# Mutating a Minibinder Against a RepB Family Protein

The target was a RepB family protein from Bacilli.

Target sequence: MSKNVKTIKELADELGTNKTRISRIINKNSIPTQKIKNKIVLEDNSVSLIRQYFKNETVSILRTELDKAHSHIEKLSNLLDQQQRLALQDKKLLEEYKAENDSLKALKIPAEGSQAEQAGNQPQAELEALKSEIKALNDKIKGQEQLNNQVSKKWYKFWK

Starting binder sequence: SRMARARARAERLAERLQNEARDLADEIRLSLALLEVFTERMVALREQLERNQRRGGRGRNVFDLDEVDRMIEELRRMVRDLKEGFARLQN

Predicted structure:
């Protein structure tokens, strides 16, 4: 019959924790112990129970940390949605400025004492560059929003 | 007998914990992958906001670069904490 006893310190060292935590697990769960030469020693069955309760506490802590991570993901999803809404507001503002500028161009000619410098395509080229930049930003935001929705769906699916 | 009931209780606890630890490890792997994707997107957003500021467009953005940097660091901290927790789960 092989002798497989451990002290509380030996088990604590194996689990990467301290003796006080192991003693708390022993007391809380009424785990059997023995005394040999004034030292508390643990049989294989008691070591197995302590390992199981220690793992259960680790699982509980990790579940709490995972819930925190998912809460932060939800906050980030909301912030990315706010950024998308700002990009849409900027697009509308640019469209309003363009319409006002076009209206002003329609009114300029009757009183013109000096001709505005005509660079034919320069204002249109700048407008096309702005449109392209706005489209790129909007596409980037839509991609981030769809990923955020996928994270939420995966989290809900995991709980089912 | 009392001894038989104690052994049966221990065996049920061990089986439950083994199943719960496996399910948690799978969830942690998924969450790490998602957190890493979110971190990459936040870094890309930060770079876009910084470029916009150099062009004089700062007044068009609601996000402060310092706030985005704090969010990126928080995401990286969460990744580190989950990786350390996953390593403890395997022990």
């Amino acid at each position: 019959m092989s002798k497989n006893v451990k002290t509380i310190k030996e088990l604590a060292d194996e689990l990467g924790t301290n003796k006080t935590r192991i003693s708390r697990i022993i007391n809380k769960n009424s785990i059997p112990t023995q005394k040999i030469k004034n030292k508390i020693v643990l049989e294989d069955n008691s070591v197995s129970l302590i390992r199981q309760y220690f793992k259960n506490e680790t699982v509980s802590i990790l579940r709490t940390e995972l819930d925190k991570a998912h809460s932060h993901i939800e906050k980030l999803s909301n912030l990315l949605d706010q950024q998308q809404r700002l990009a849409l507001q900027d697009k509308k503002l640019l469209e309003e400025y363009k319409a006002e500028n076009d209206s002003l161009k329609a009114l300029k000619i009757p009183a013109e004492g000096s001709q505005a410098e005509q660079a034919g395509n320069q204002p249109q080229a700048e407008l096309e560059a702005l449109k392209s930049e706005i489209k790129a930003l909007n596409d980037k935001i839509k991609g981030q929003e769809q990923l955020n929705n996928q994270v939420s769906k995966k989290w809900y699916k995991f709980w089912k | 007998s009392r001894m038989a009931r104690a052994r049966a209780r221990a065996e049920r606890l061990a089986e439950r914990l083994q199943n719960e630890a496996r399910d948690l490890a799978d969830e942690i792997r998924l969450s790490l992958a998602l957190l890493e994707v979110f971190t990459e997107r936040m870094v890309a957003l930060r770079e876009q906001l910084e470029r916009n500021q150099r062009r004089g467009g700062r007044g068009r953005n609601v996000f402060d670069l310092d706030e985005v940097d704090r969010m990126i660091e928080e995401l990286r901290r969460m990744v580190r904490d989950l990786k350390e927790g996953f390593a403890r789960l395997q022990n």

All structures and effects on binding described here were computed, not measured.

## Trial 1: L45A and L89M

Together, L45A and L89M rendered the binder less potent in the prediction, and both were discarded. In the starting design, binder Leu45 had grazed target Leu80, while binder Leu89 had rested against target Leu62. The variant could not be placed reliably on the target, so its contacts were unknown, and neither mutation could be singled out.

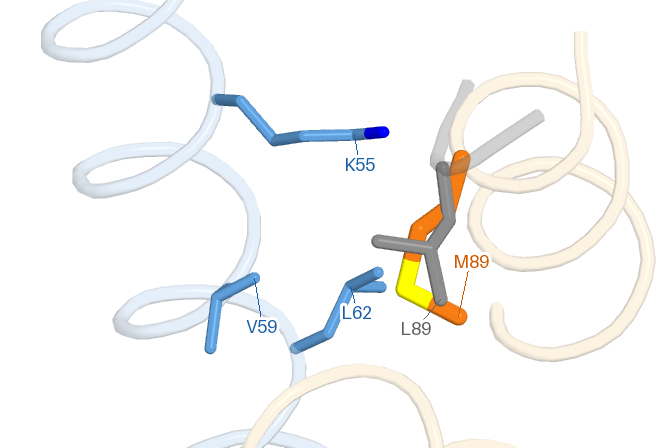
L89M in the earlier design's pose, with the old side chain gray, the new one orange, and target Lys55, Val59 and Leu62 blue. Dashes in these pictures mark polar contacts in a single prediction; the text goes by what most predictions agree on, which may be fewer bonds.

## Trial 2: A10V

Bearing A10V, the binder was predicted to bind less strongly, and alanine was retained. Ala10, in the binder's first helix, had lain against target Leu49. No dependable pose emerged to explain the loss. Valine branches close to the backbone and may have fitted this helical site poorly.

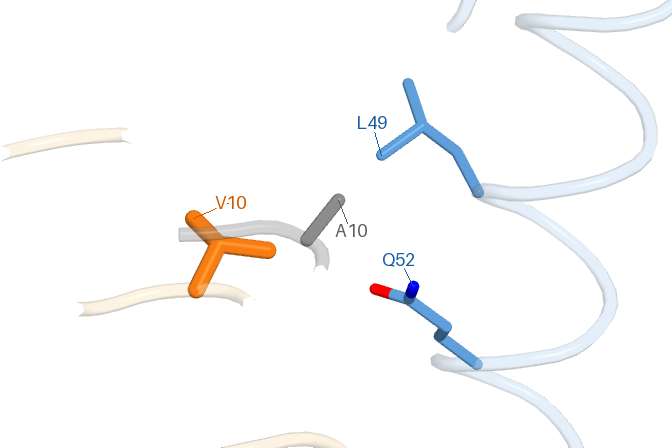
A10V beside target Leu49 and Gln52.

## Trial 3: A14R and L17F

Per the model, A14R with L17F lowered affinity, leaving the starting design as the running best. On the first helix, binder Ala14 had touched target Gln52, and binder Leu17 had touched target Asn56. Either larger side chain might have crowded the target, but the variant's placement was too uncertain to tell.

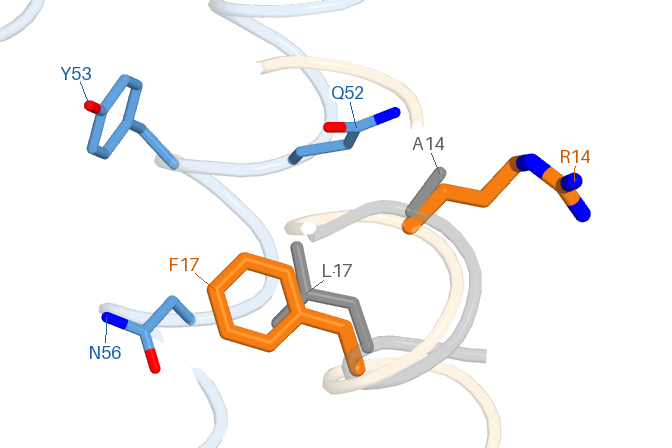
A14R and L17F near target Gln52, Tyr53 and Asn56.

## Trial 4: R9M and E20S

The variant with R9M and E20S was expected to bind less strongly and was dropped. Binder Arg9 had formed a hydrogen bond with target Tyr53, while binder Glu20 had only brushed target Arg63. Methionine cannot donate that bond and serine lacks glutamate's charge, but without a trustworthy pose both explanations remained conjecture.

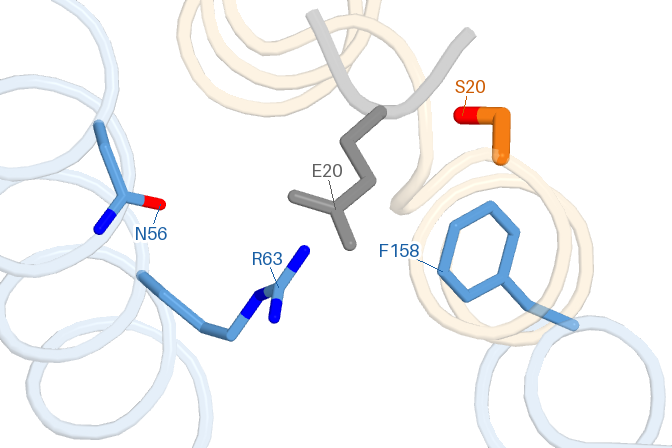
E20S in the earlier design's pose, near target Asn56, Arg63 and Phe158.

## Trial 5: N61Y and E67Q

N61Y and E67Q rendered the binder more potent in the prediction, and the pair entered the running best. In the binder's loop, Asn61 had scarcely reached target Gln83, whereas Tyr61 lay against it. Binder residue 67, in the second helix, made no lasting contact in either form. The pose shifted, and binder Leu34 met target Ile73. The broad aromatic ring plausibly helped, although its effect was not separated from the removal of charge at position 67.

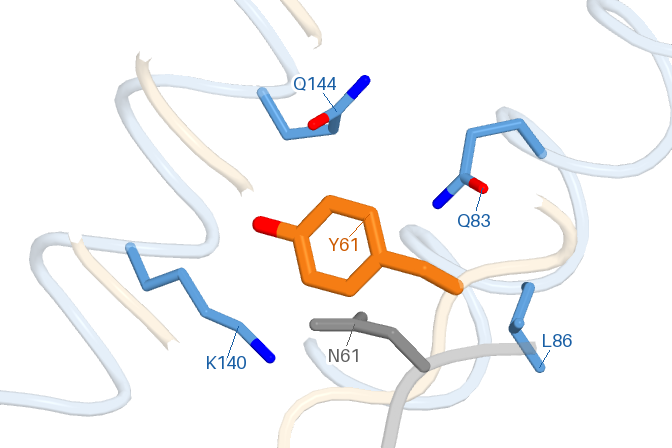
N61Y near target Gln83 and Leu86, with the old binder superimposed on the new pose.

## Trial 6: A10L and E74L

Bearing A10L and E74L, the binder showed about the same predicted strength, and neither was kept. The pose shifted, but binder Leu10 touched target Leu49 as alanine had. Binder Leu74 stayed against target His72 without glutamate's hydrogen bond. Opposing effects may have cancelled. Still, position 10 accommodated leucine in this background, suggesting that size alone did not account for the valine result.

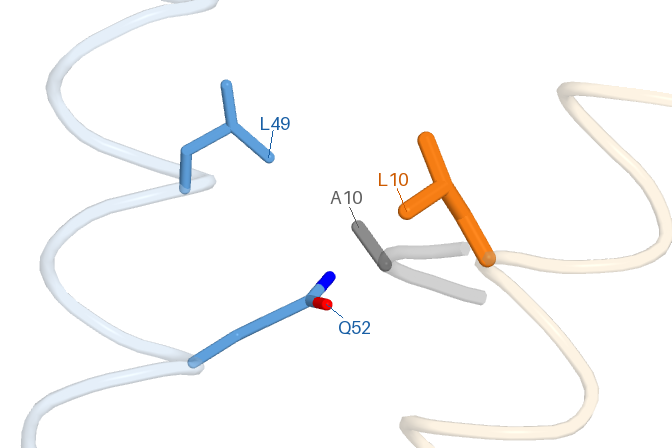
A10L near target Leu49 and Gln52, with the old binder superimposed on the new pose.

## Trial 7: L30V and E40D

Per the model, L30V with E40D left affinity essentially unaltered, and the running best stood. Both mutations shortened side chains on the binder's first helix while preserving their chemical character. Although the pose moved, neither position touched the target consistently before or after, which probably explained the tolerance.

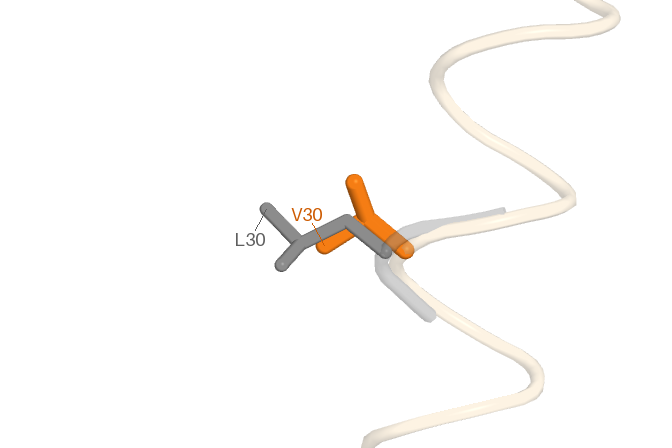
L30V, with the old binder superimposed on the new pose and no target residue near enough to draw.

## Trial 8: D81N

The D81N variant was expected to bind about as strongly and was not adopted. Binder Asp81 and its replacement both made only glancing contact with target Glu65. Removing a negative charge near another can relieve repulsion, but this pair may have been too loosely associated to matter. Elsewhere, binder Arg60 lost a backbone hydrogen bond to target Asp90.

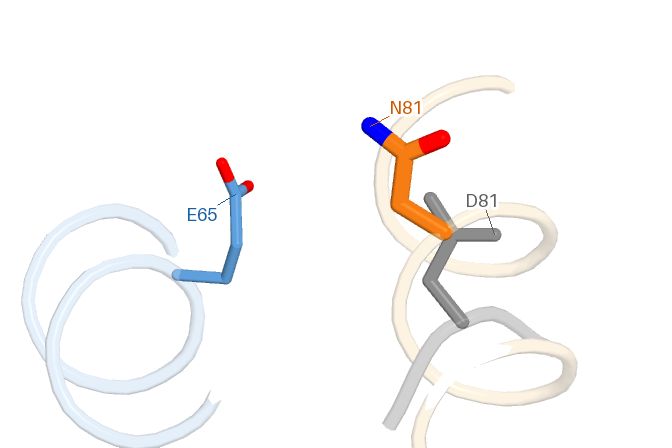
D81N beside target Glu65.

## Trial 9: F38Y and L75S

F38Y and L75S rendered the binder more potent in the prediction, and both were carried forward. Binder Tyr38 preserved phenylalanine's contacts with target Ile73, Leu76, Ser77 and Leu80, but not Trp155. On the second helix, binder Leu75 had leaned on target Leu76, whereas Ser75 formed a hydrogen bond with target His72.

The pose shifted, bringing binder Met71 against target His72 and Lys75, with a backbone hydrogen bond to the histidine. Binder Arg60 lost some contact with target Asp90. The small, polar serine may have let the helix settle around the histidine, but neither mutation was tested alone.

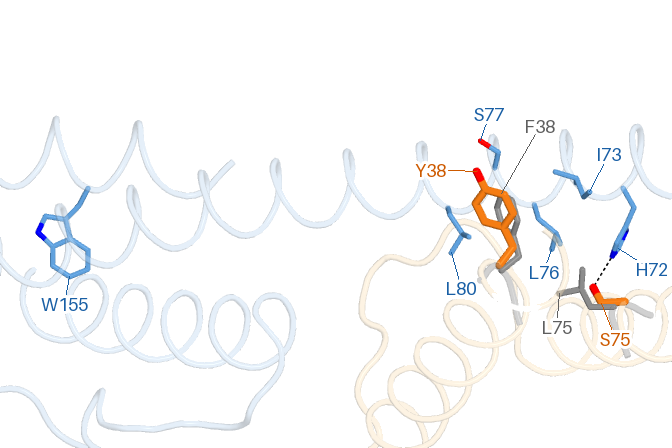
F38Y and L75S among target His72, Ile73, Leu76, Ser77, Leu80 and Trp155.

## Trial 10: M78L

Bearing M78L, the binder had nearly unchanged predicted strength, so methionine stayed. Both side chains at this second-helix position lay against target Lys68, Ala69 and His72, suggesting that either hydrophobic shape sufficed. New salt bridges, from binder Glu20 to target Arg63 and from binder Arg77 to target Glu65, brought no evident benefit.

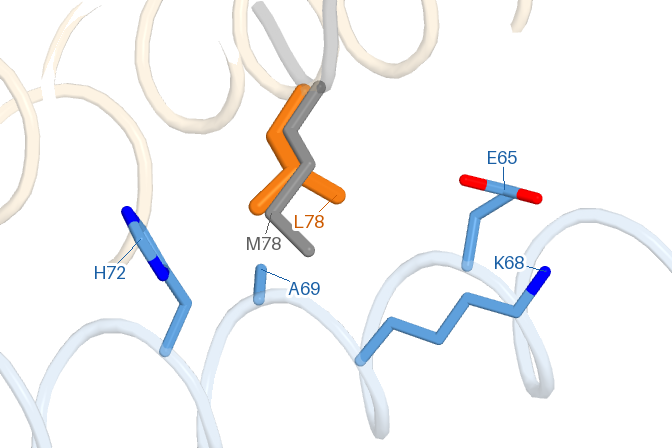
M78L near target Glu65, Lys68, Ala69 and His72.

## Trial 11: L82I

Per the model, L82I did not appreciably alter affinity, and it was set aside. Binder Leu82 had nestled against target Leu66, while isoleucine merely skimmed target Leu62, Glu65, Leu66 and Ala69. The looser fit carried no clear cost, implying that the exact shape here was not critical.

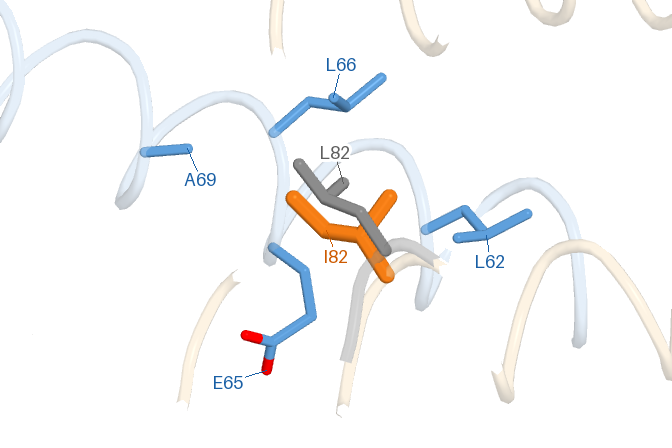
L82I near target Leu62, Glu65, Leu66 and Ala69, with the old binder superimposed on the new pose.

## Trial 12: A6V

The A6V variant was expected to bind more strongly and became the running best. Near the binder's amino terminus, Ala6 had made no consistent contact, but Val6 reached target Pro32, Asn45 and Leu49. As the pose shifted, binder Met3 met target Glu43, binder Arg9 formed a hydrogen bond with the backbone of target Asn29, and binder Leu17 reached target Val59. Binder Leu24 parted from target Leu62. Valine's extra methyl groups probably filled unused space and anchored this end of the helix.

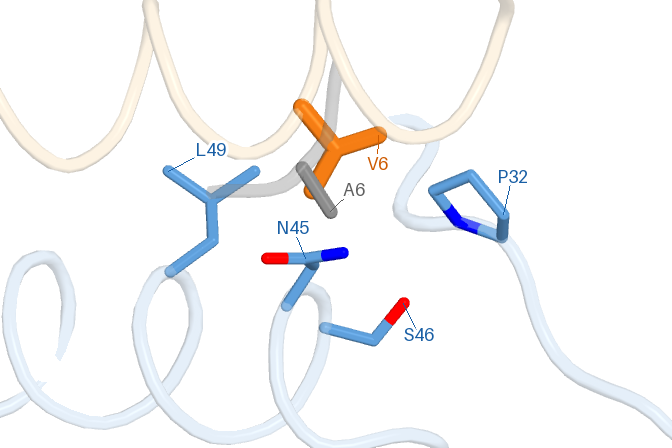
A6V near target Pro32, Asn45 and Leu49, with the old binder superimposed on the new pose.

## Trial 13: G85L

G85L rendered the binder neither more nor less potent in the prediction and was not retained. In the second helix, binder Gly85 had hardly touched target Leu62, whereas leucine covered target Ile61, Leu62 and Glu65. However, binder Leu89 lost its hold on target Leu62, so one leucine may simply have displaced another. Binder Glu20 also replaced binder Glu27 in the salt bridge to target Arg63, while Glu27 gained a hydrogen bond to target His70.

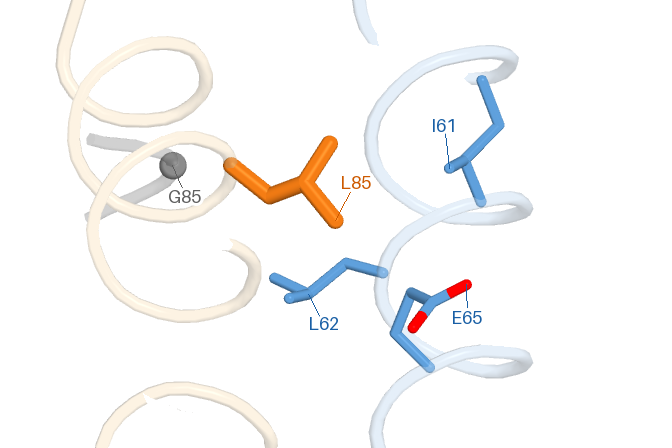
G85L beside target Ile61, Leu62 and Glu65.

## Trial 14: S31T

Bearing S31T, the binder was predicted to bind with similar strength, and serine remained. Binder Thr31 preserved the hydroxyl group and the hydrogen bond to target His70, and added contact with target Leu66. In the shifted pose, binder Ile28 gained target Leu62 and Leu66, while binder Glu27 left that same Leu66. The added contacts apparently offered little net advantage.

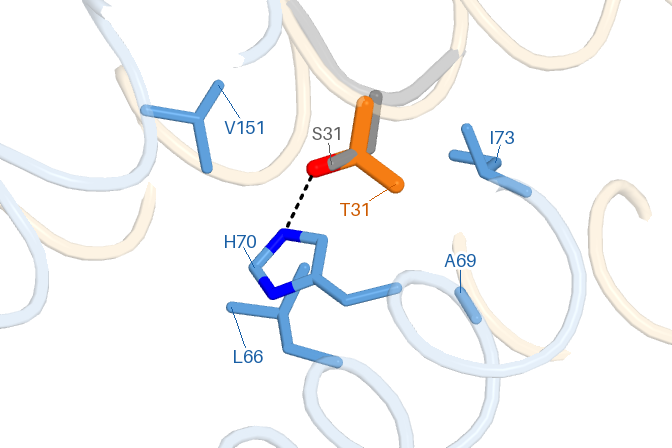
S31T near target Leu66, Ala69, His70 and Ile73, with the old binder superimposed on the new pose.

## Trial 15: L45K and G85L

Per the model, L45K with G85L left affinity about the same, and neither was adopted. Binder Lys45 lay against target Gln83 as leucine had, presumably through its long hydrocarbon stem. Binder Leu85 again covered target Ile61, Leu62 and Glu65, and binder Leu89 again lost that Leu62 contact. Binder Phe63 also parted from target Leu79. Because G85L alone had been neutral, lysine appeared to be tolerated at position 45.

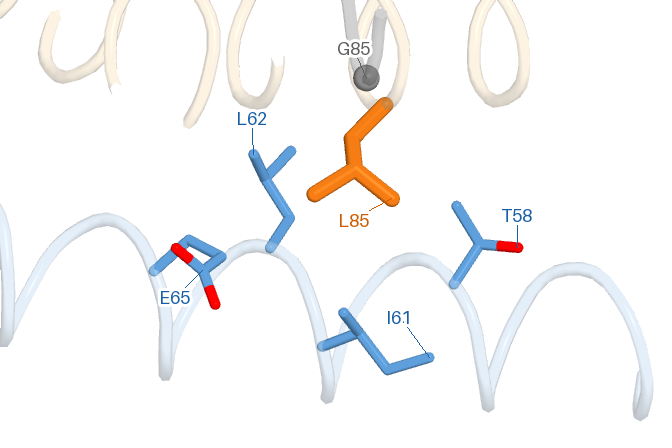
G85L near target Thr58, Ile61, Leu62 and Glu65.

## What the target wants from a binder

The best design overall came from trial 12 and carried A6V, F38Y, N61Y, E67Q and L75S. Its interface was confidently modelled, and its predicted binding was far better than that of the starting design.

Final binder sequence: SRMARVRARAERLAERLQNEARDLADEIRLSLALLEVYTERMVALREQLERNQRRGGRGRYVFDLDQVDRMIEESRRMVRDLKEGFARLQN

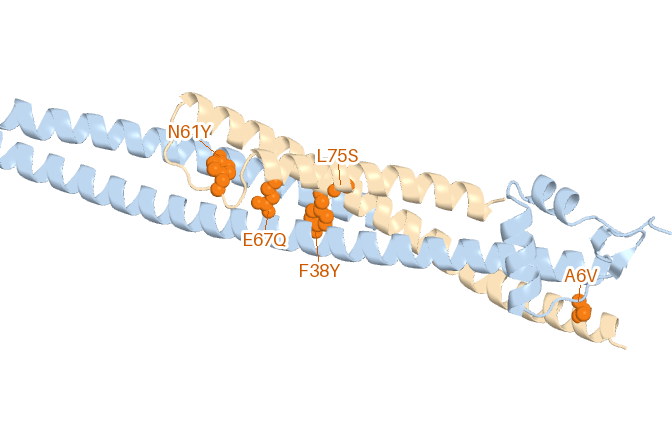
The final complex, with the target pale blue, the binder pale orange, and side chains that differ from the start as orange spheres.

The predictions favored an extended, largely hydrophobic interface along the target's helices. Valine at binder position 6, facing target Pro32, Asn45 and Leu49, was the only improvement traced to a single mutation. Further along, binder Leu13, Leu17 and Leu24 covered the stretch from target Gln52 to Arg63. Binder Leu34, Leu35, Tyr38 and Met42 covered the patch formed by target Ile73, Leu76 and Leu80, while binder Met71, Met78, Leu82 and Leu89 supplied nonpolar contacts from the second helix.

The favored designs also matched the target's polar groups. Binder position 31 offered a hydroxyl to target His70, and a small hydroxyl side chain at binder position 75 met target His72. In the binder's loop, aromatic Tyr61 lay against target Gln83, and Arg60 paired with target Asp90. Ser75 and Tyr61 each arrived with a partner mutation, so their individual worth remained uncertain.

The predictions argued against valine at binder position 10 and against the pairs L45A with L89M, A14R with L17F, and R9M with E20S, all tested only in the starting design. Added bulk appeared to help where it reached unused target surface, as at binder position 6, and to offer little where it took over a neighbor's contact, as at position 85.